Q: The target is the HemN C-terminal domain-containing protein from a Candidatus Saccharibacteria bacterium.

Target sequence: MADKEVLTREQEMIEAIYLGLRMTPGIDLIWFQQKFGINFIETYKDVITDLEKRNYIITDASRTALTRQGRAFLDGITSMLVVQDFSEAQWKR

Starting minibinder: MSAAEELQALINDAVAAIDRFGASGSLKDFKAANKIAEKAVRRSFDFPDATPEIVALKNTIPLLYIKAPRMRIGQRHPEKFPNGPYWDDQ

The two are predicted to dock like this:
């Protein structure tokens, strides 16, 4: 009954990224790794590098947050991050 | 079927599933929309960036992948979505 909750792990990640980036402190990366077992910075390295170059996000060891400039692109940034999990069949584990 | 035609068909299937979820609000339609959009994402990576048309089609697909979850976030957290993404910013 309770295990028929609406979200798969992938949808939970979408929600966590979207809601985290919507808040000023951003995504708590330590919590993200504990919840999903994923190293956010390593997994999304290429997208993070591009978004930081454009000044849309700021990332450190504990958080990834939108800049004021990046806030206009929340949906697009979320989509770019979450689809990275599909870009390689032999993804690091 | 050409690459552009297959990508357009994937997009159309995802949009239709998302629209069904938008109309029904049901868990069944939510899961179907996510599954169909995930299929579009996975399949889209099989196509090289051969033409500007193909690139444009491929670029729409990630937004479809988050569309049903995004709509459901507003339903699950109405207090956070009356009018914008940062209204909890204190």
């Amino acid at each position: 009954m309770a295990d028929k909750e609406v979200l798969t792990r992938e949808q939970e990640m979408i929600e966590a990224i979207y809601l985290g980036l919507r808040m000023t402190p951003g995504i708590d990366l330590i919590w993200f790794q504990q919840k999903f077992g994923i190293n956010f910075i390593e997994t999304y390295k290429d997208v993070i590098t591009d978004l930081e170059k454009r000044n849309y996000i700021i990332t450190d060891a504990s958080r990834t947050a939108l800049t004021r400039q990046g806030r206009a692109f929340l949906d697009g940034i979320t989509s770019m991050l979450v689809v990275q999990d599909f870009s390689e069949a032999q993804w690091k584990r | 079927m050409s690459a552009a035609e297959e990508l357009q068909a994937l997009i159309n299937d995802a949009v239709a599933a998302i629209d069904r979820f938008g109309a029904s609000g049901s868990l069944k339609d939510f899961k179907a929309a996510n599954k169909i959009a995930e299929k579009a994402v996975r399949r889209s990576f099989d196509f090289p960036d051969a033409t500007p048309e193909i690139v444009a089609l491929k670029n729409t697909i990630p937004l479809l992948y988050i569309k049903a979850p995004r709509m459901r976030i507003g339903q699950r957290h109405p207090e956070k979505f009356p009018n914008g993404p940062y209204w909890d910013d204190q």

A: All the structures and effects discussed here come from computation, and none from experiment.

Q: What happens to binding when the binder carries Arg70Met?

A: It is predicted to go down, so the starting design stays. Binder Arg70, on helix 3, hydrogen-bonds to target Tyr18 and forms a salt bridge with target Asp75. Methionine rests against both but makes neither polar interaction, which may explain the loss.

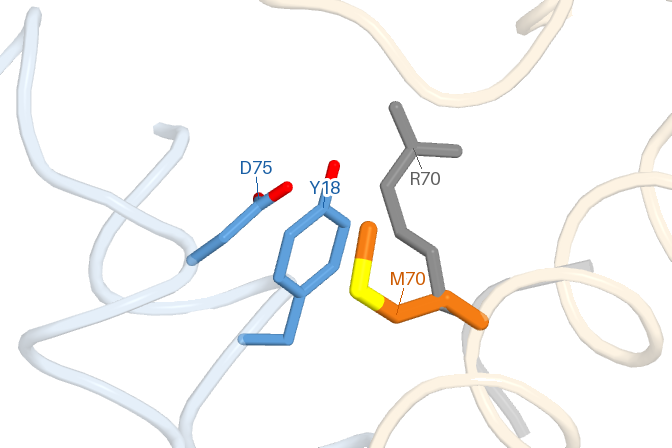
Arg70Met beside target Tyr18 and Asp75, with the old side chain gray, the new one orange and target residues blue. In every panel, a dashed line is a polar contact in that particular model; the description keeps to bonds found in a majority of the models.

Q: Does the Phe45Tyr variant bind more tightly than the starting design?

A: Yes, more tightly by prediction, and it becomes the best design so far. This helix 2 ring still lies against target Phe86 and Ser87, while the added hydroxyl hydrogen-bonds to the backbone of target Val83. Gaining a bond without giving up packing probably accounts for the improvement.

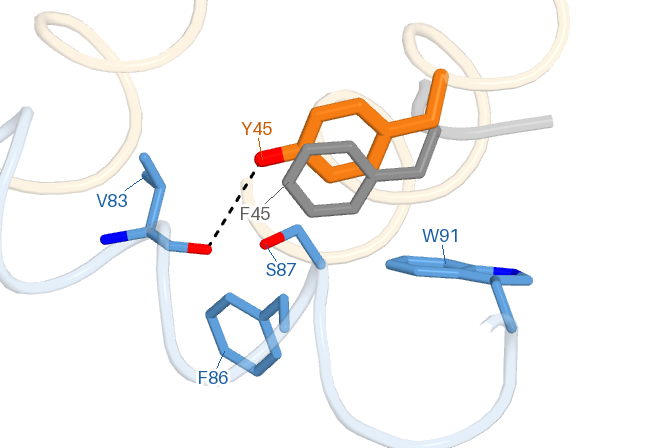
Phe45Tyr with target Val83, Phe86, Ser87 and Trp91.

Q: If Lys39Glu were made, would binding suffer?

A: Yes, modelled binding suffers, so lysine stays. Neither side chain at this helix 2 position has a lasting contact with the target. Binder Tyr45 loses touch with target Ser87, but the contacts do not explain why the charge reversal hurts.

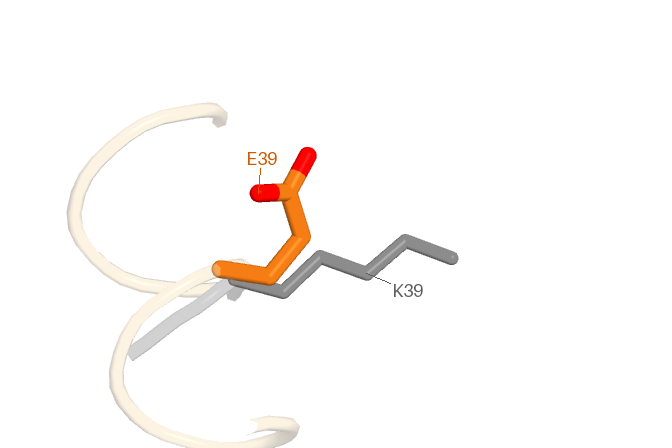
Lys39Glu, with no target residue near enough to draw.

Q: What's the binding verdict on Lys31Met, Arg76Tyr and Phe81Val together?

A: Unfavorable: much weaker predicted binding, and no reliable placement on the target. Beforehand, binder Lys31 has no persistent contact, binder Arg76 pairs with target Glu15, and binder Phe81, in a loop, covers target Leu19 and Arg22. Losing the charge or the ring could matter, but this step cannot separate them.

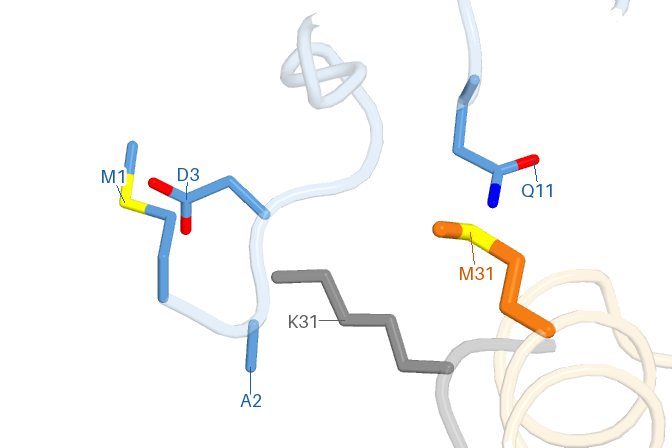
Lys31Met, overlaid on the earlier pose, with target Met1, Ala2, Asp3 and Gln11.

Q: Do Asn34Thr, Leu63Tyr and Arg76Lys make this a weaker binder?

A: Yes, a weaker binder in the prediction. Binder Thr34 loses asparagine's hydrogen bond to target Gln11, and binder Lys76 lets go of target Leu7 and Glu15. Binder Tyr63 gains packing against target Asp75 and Gly76, and binder Arg72 takes over the Glu15 salt bridge, apparently without making up the difference.

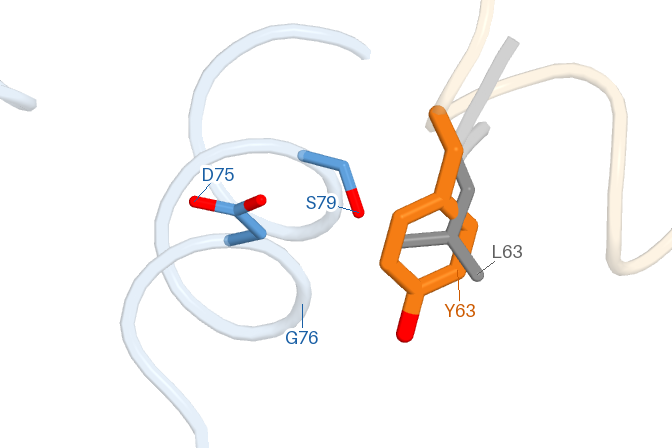
Leu63Tyr with target Asp75, Gly76 and Ser79.

Q: What's the effect of Arg70Met now that the binder has Tyr45?

A: Negative, and the computed drop is large. Methionine again sits against target Tyr18 and Asp75, and the lost hydrogen bond to Tyr18 is a plausible cost. The best design so far still carries only Phe45Tyr.

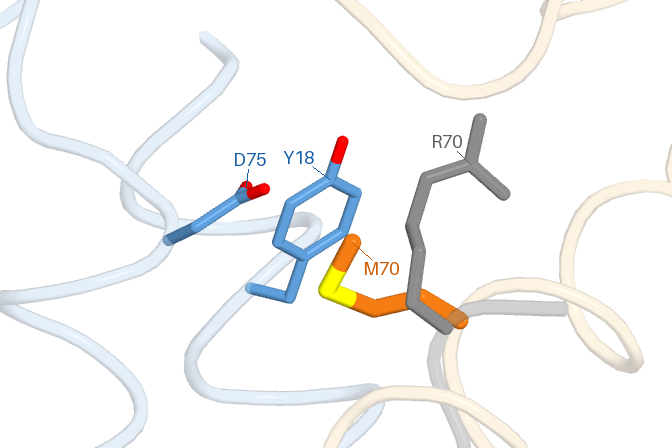
Arg70Met with target Tyr18 and Asp75.

Q: What happens to binding with Arg42Ile, Ile73Leu and Arg76Lys?

A: It is expected to fall sharply. Binder Ile42 keeps arginine's contact with target Phe86 but loses Trp91, while binder Leu73 meets the same residues as before. Binder Lys76 trades target Leu7 and Glu15 for a salt bridge with Glu5. Lysine may substitute poorly for arginine's longer reach and broad charged tip, though no replacement is isolated here.

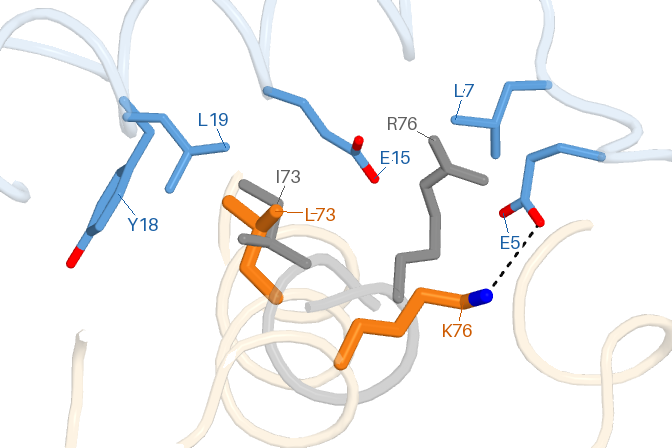
Ile73Leu and Arg76Lys with target Glu5, Leu7, Glu15, Tyr18 and Leu19.

Q: Does a variant with Pro69Gln, Arg70Met and His77Tyr bind more tightly than the best design so far?

A: Yes, predicted binding is tighter, and all three carry forward. Binder Gln69, on helix 3, keeps proline's contact with target Ile14 and adds a hydrogen bond to target Gln11. Binder Tyr77 retains histidine's hydrogen bond to target Glu15 and now also leans against it. Binder Met70 loses its hydrogen bond but spans target Tyr18, Asp75 and Thr78. Since Arg70Met alone hurts, its companions may either outweigh it or help it fit.

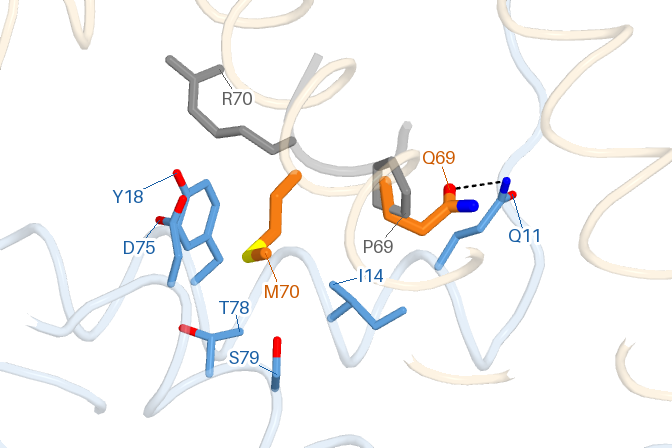
Arg70Met and Pro69Gln with target Gln11, Ile14, Tyr18, Asp75 and Thr78.

Q: Would binding suffer with Gln69Met?

A: No, it is predicted to hold steady, and glutamine stays. Methionine touches target Gln11 and Ile14 without the hydrogen bond, while binder Tyr65 picks one up to that same glutamine. The bond from position 69 therefore seems replaceable.

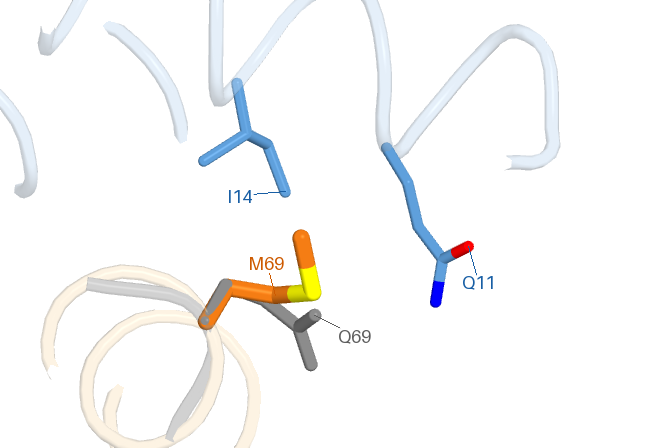
Gln69Met with target Gln11 and Ile14.

Q: What's the verdict on Arg72His?

A: Unfavorable: far weaker computed binding. Binder Arg72, on helix 3, forms a salt bridge with target Glu5. The shorter, mostly neutral histidine hydrogen-bonds there instead, the binder shifts, and its residues 38, 41 and 42 lose contacts with target Trp91. The charge pair may help position the whole binder.

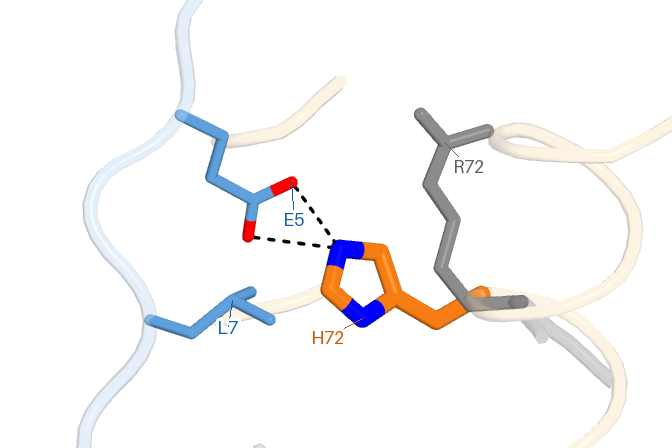
Arg72His with target Glu5 and Leu7.

Q: Can you tell me whether Arg76His makes this a weaker binder?

A: Yes, far weaker by prediction, with no dependable bound arrangement. Binder Arg76, on helix 3, bridges target Glu5 and Glu15 while lying against Leu7. Histidine probably lacks the charge and length to serve both acidic side chains.

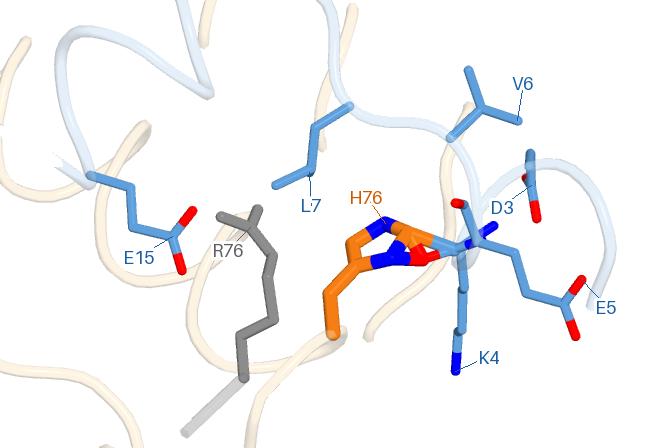
Arg76His with nearby target residues, including Glu5, Leu7 and Glu15.

Q: What's the effect of Tyr45Asp, Arg76Gln and Asp88Met?

A: Negative, strongly so in the prediction, and the binder's position becomes uncertain. The step removes the ring lying on target Ser87, Glu88, Trp91 and Lys92, along with the charge facing target Glu5 and Glu15. Either loss seems likelier to matter than that of binder Asp88, which has no stable partner.

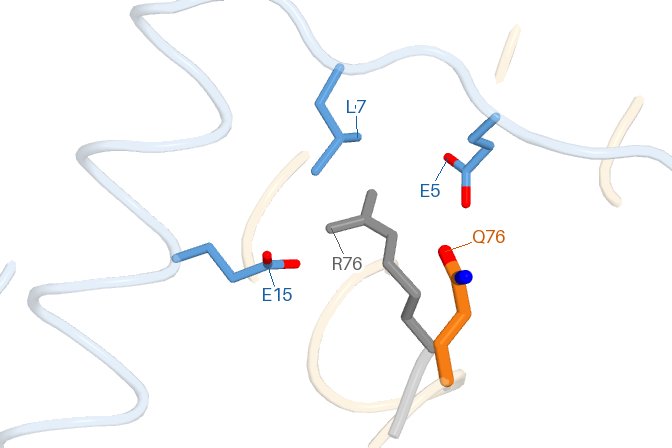
Arg76Gln, overlaid on the earlier pose, with target Glu5, Leu7 and Glu15.

Q: What happens to binding with Tyr45Arg, Ile66Tyr and Trp87Glu?

A: It is predicted to go down steeply. Binder Trp87, in the loop, nestles against target Arg22, Leu66, Arg71 and Leu74, whereas glutamate only grazes target Asp75. Binder Arg45 and Tyr66 both hydrogen-bond to the target's backbone, but Arg45 packs less widely than tyrosine. Lost aromatic packing is a plausible cause, without singling out one replacement.

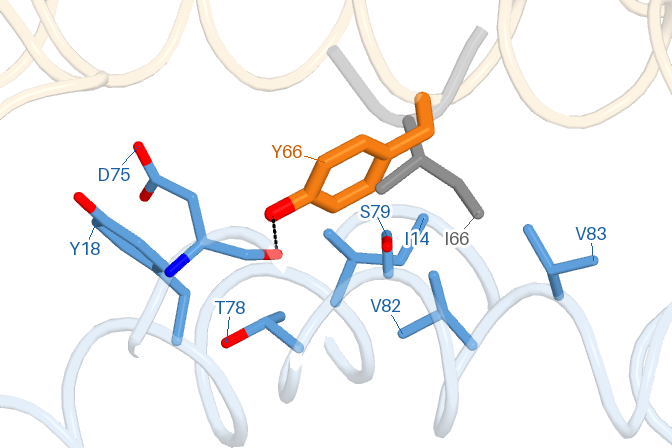
Ile66Tyr with nearby target residues, including Ile14, Asp75, Thr78, Ser79 and Val82.

Q: Does Tyr45Phe bind more tightly than the best design so far?

A: No, about as tightly by prediction, so tyrosine stays. Phenylalanine gives up the hydroxyl's hydrogen bond, now to the backbone of target Ser87, but still rests on target Ser87, Glu88 and Trp91. In this setting the ring appears sufficient, despite the hydroxyl's earlier benefit.

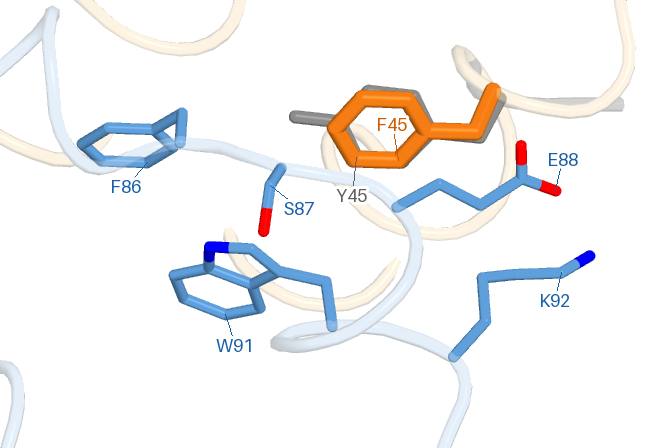
Tyr45Phe with target Phe86, Ser87, Glu88, Trp91 and Lys92.

Q: If Tyr45Phe, Met70Arg and Tyr77His were made, would binding suffer?

A: Yes, modelled binding suffers. Binder Arg70 regains its salt bridge with target Asp75, and binder His77 keeps tyrosine's partners. However, binder Phe45 and Val41 leave target Trp91, and binder Asp46 loses a salt bridge with target Lys92. A looser hold on the target's C-terminal end may outweigh the restored pair.

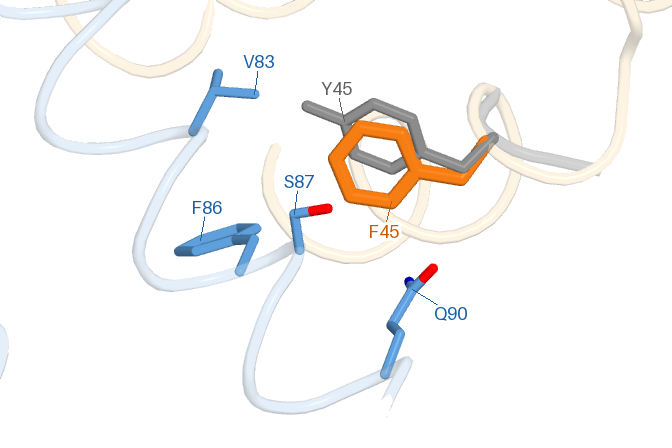
Tyr45Phe, with the old binder overlaid on the new pose, beside target Val83, Phe86, Ser87 and Gln90.

Q: What's the binding verdict on Asp89Met?

A: Indifferent: no real predicted change, so aspartate stays. This loop residue exchanges a salt bridge with target Arg68 for packing against target Leu74 and Asp75, while some contacts elsewhere disappear. Gains and losses may roughly cancel.

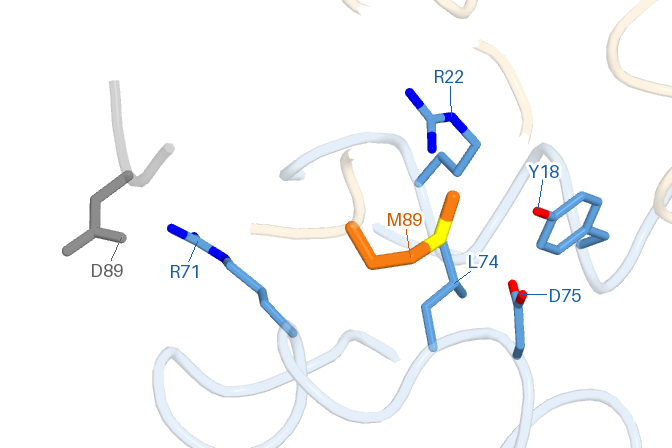
Asp89Met, with the old binder overlaid on the new pose, beside target Tyr18, Arg22, Arg71, Leu74 and Asp75.

Q: Do Val41Ile, Tyr45Phe and Ile73Thr make this a weaker binder?

A: Yes, a much weaker one by prediction, without a trustworthy pose. Beforehand, binder Val41 meets target Phe86 and Trp91, and binder Ile73 sits among target Ile14, Glu15, Tyr18 and Leu19. Tyr45Phe alone is neutral, so suspicion falls on extra bulk at 41 or a small polar residue at the largely hydrophobic site around 73.

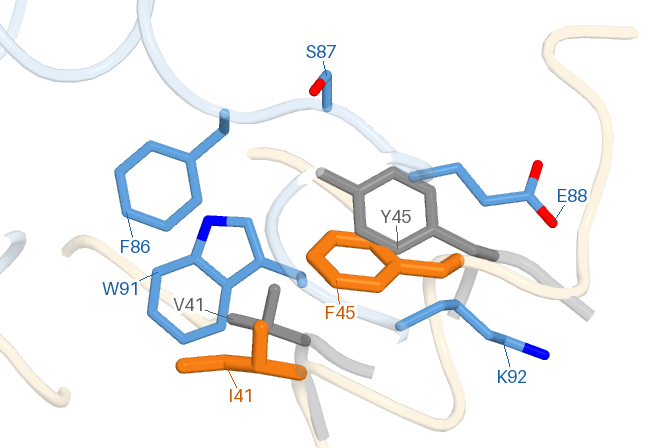
Tyr45Phe and Val41Ile, overlaid on the earlier pose, with target Phe86, Ser87, Glu88, Trp91 and Lys92.

Q: What's the effect of Arg42Gln, Ile73Phe and Asp88Asn?

A: Negative, with a large computed loss. Binder Gln42 preserves the contacts with target Trp91, binder Asn88 just brushes target Arg22, and binder Phe73 loses target Leu19. The ring may fit poorly, but these modest contact changes do not explain so large a drop.

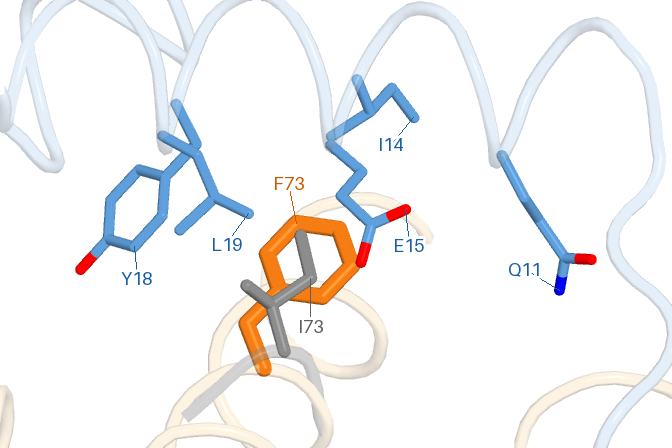
Ile73Phe with target Gln11, Ile14, Glu15, Tyr18 and Leu19.

Q: What happens to binding in the Gly74Arg variant?

A: It is predicted to go up, and the replacement is kept. Glycine makes no lasting target contact from this helix 3 position. Arginine lies against target Tyr18, hydrogen-bonds to it and forms a salt bridge with target Asp75. The gain probably comes from recovering the interactions of the binder's original Arg70 while Met70 keeps its packing.

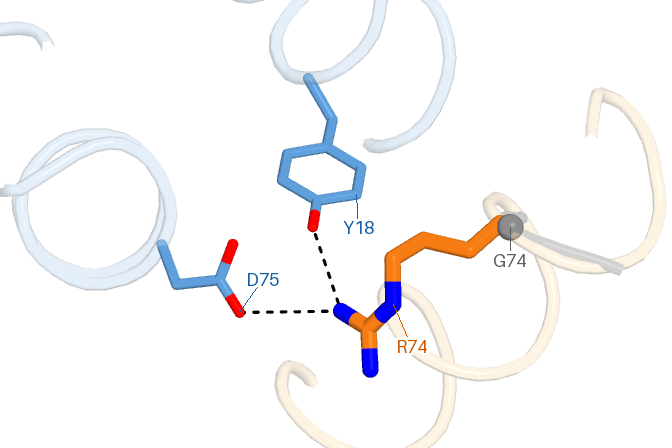
Gly74Arg with target Tyr18 and Asp75.

Q: Which design is best overall?

A: The one carrying Phe45Tyr, Pro69Gln, Arg70Met, Gly74Arg and His77Tyr. Its interface is confidently modelled, and it is predicted to bind far better than the start.

Final sequence: MSAAEELQALINDAVAAIDRFGASGSLKDFKAANKIAEKAVRRSYDFPDATPEIVALKNTIPLLYIKAQMMRIRQRYPEKFPNGPYWDDQ

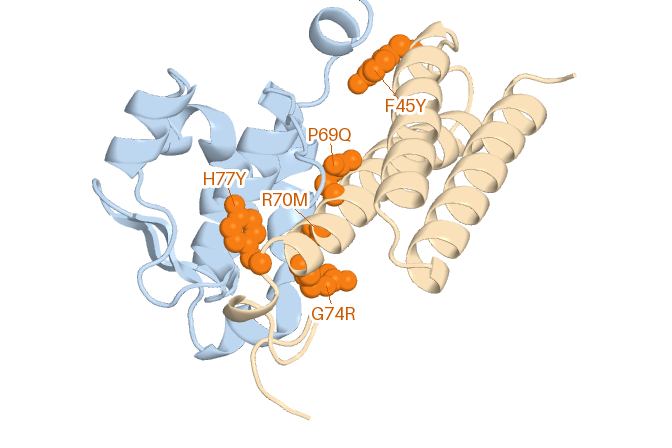
The final complex, with the target pale blue, the binder pale orange and the changed side chains as orange spheres.

Q: What does this target want from a binder?

A: The predictions favor long, positively charged side chains on helix 3: binder Arg72 facing target Glu5, binder Arg76 bridging target Glu5 and Glu15, and binder Arg74 reaching target Tyr18 and Asp75. Single replacements support each of these.

They also favor an aromatic ring at binder position 45, beside target Ser87 and Trp91. Binder Val41, Ile66, Ile73, Phe81 and Trp87 supply hydrophobic packing that looks worth keeping, although that evidence comes from combined replacements. Binder Met70 is favored in company with Gln69 and Tyr77, but not alone, and binder positions 69 and 89 tolerate methionine.

The predictions argue against histidine at binder position 72 or 76 and glutamate at 39. More tentatively, they discourage any exchange of binder Arg76 or Ile73, since every variant that replaces either fares worse, even with a close relative such as lysine or leucine.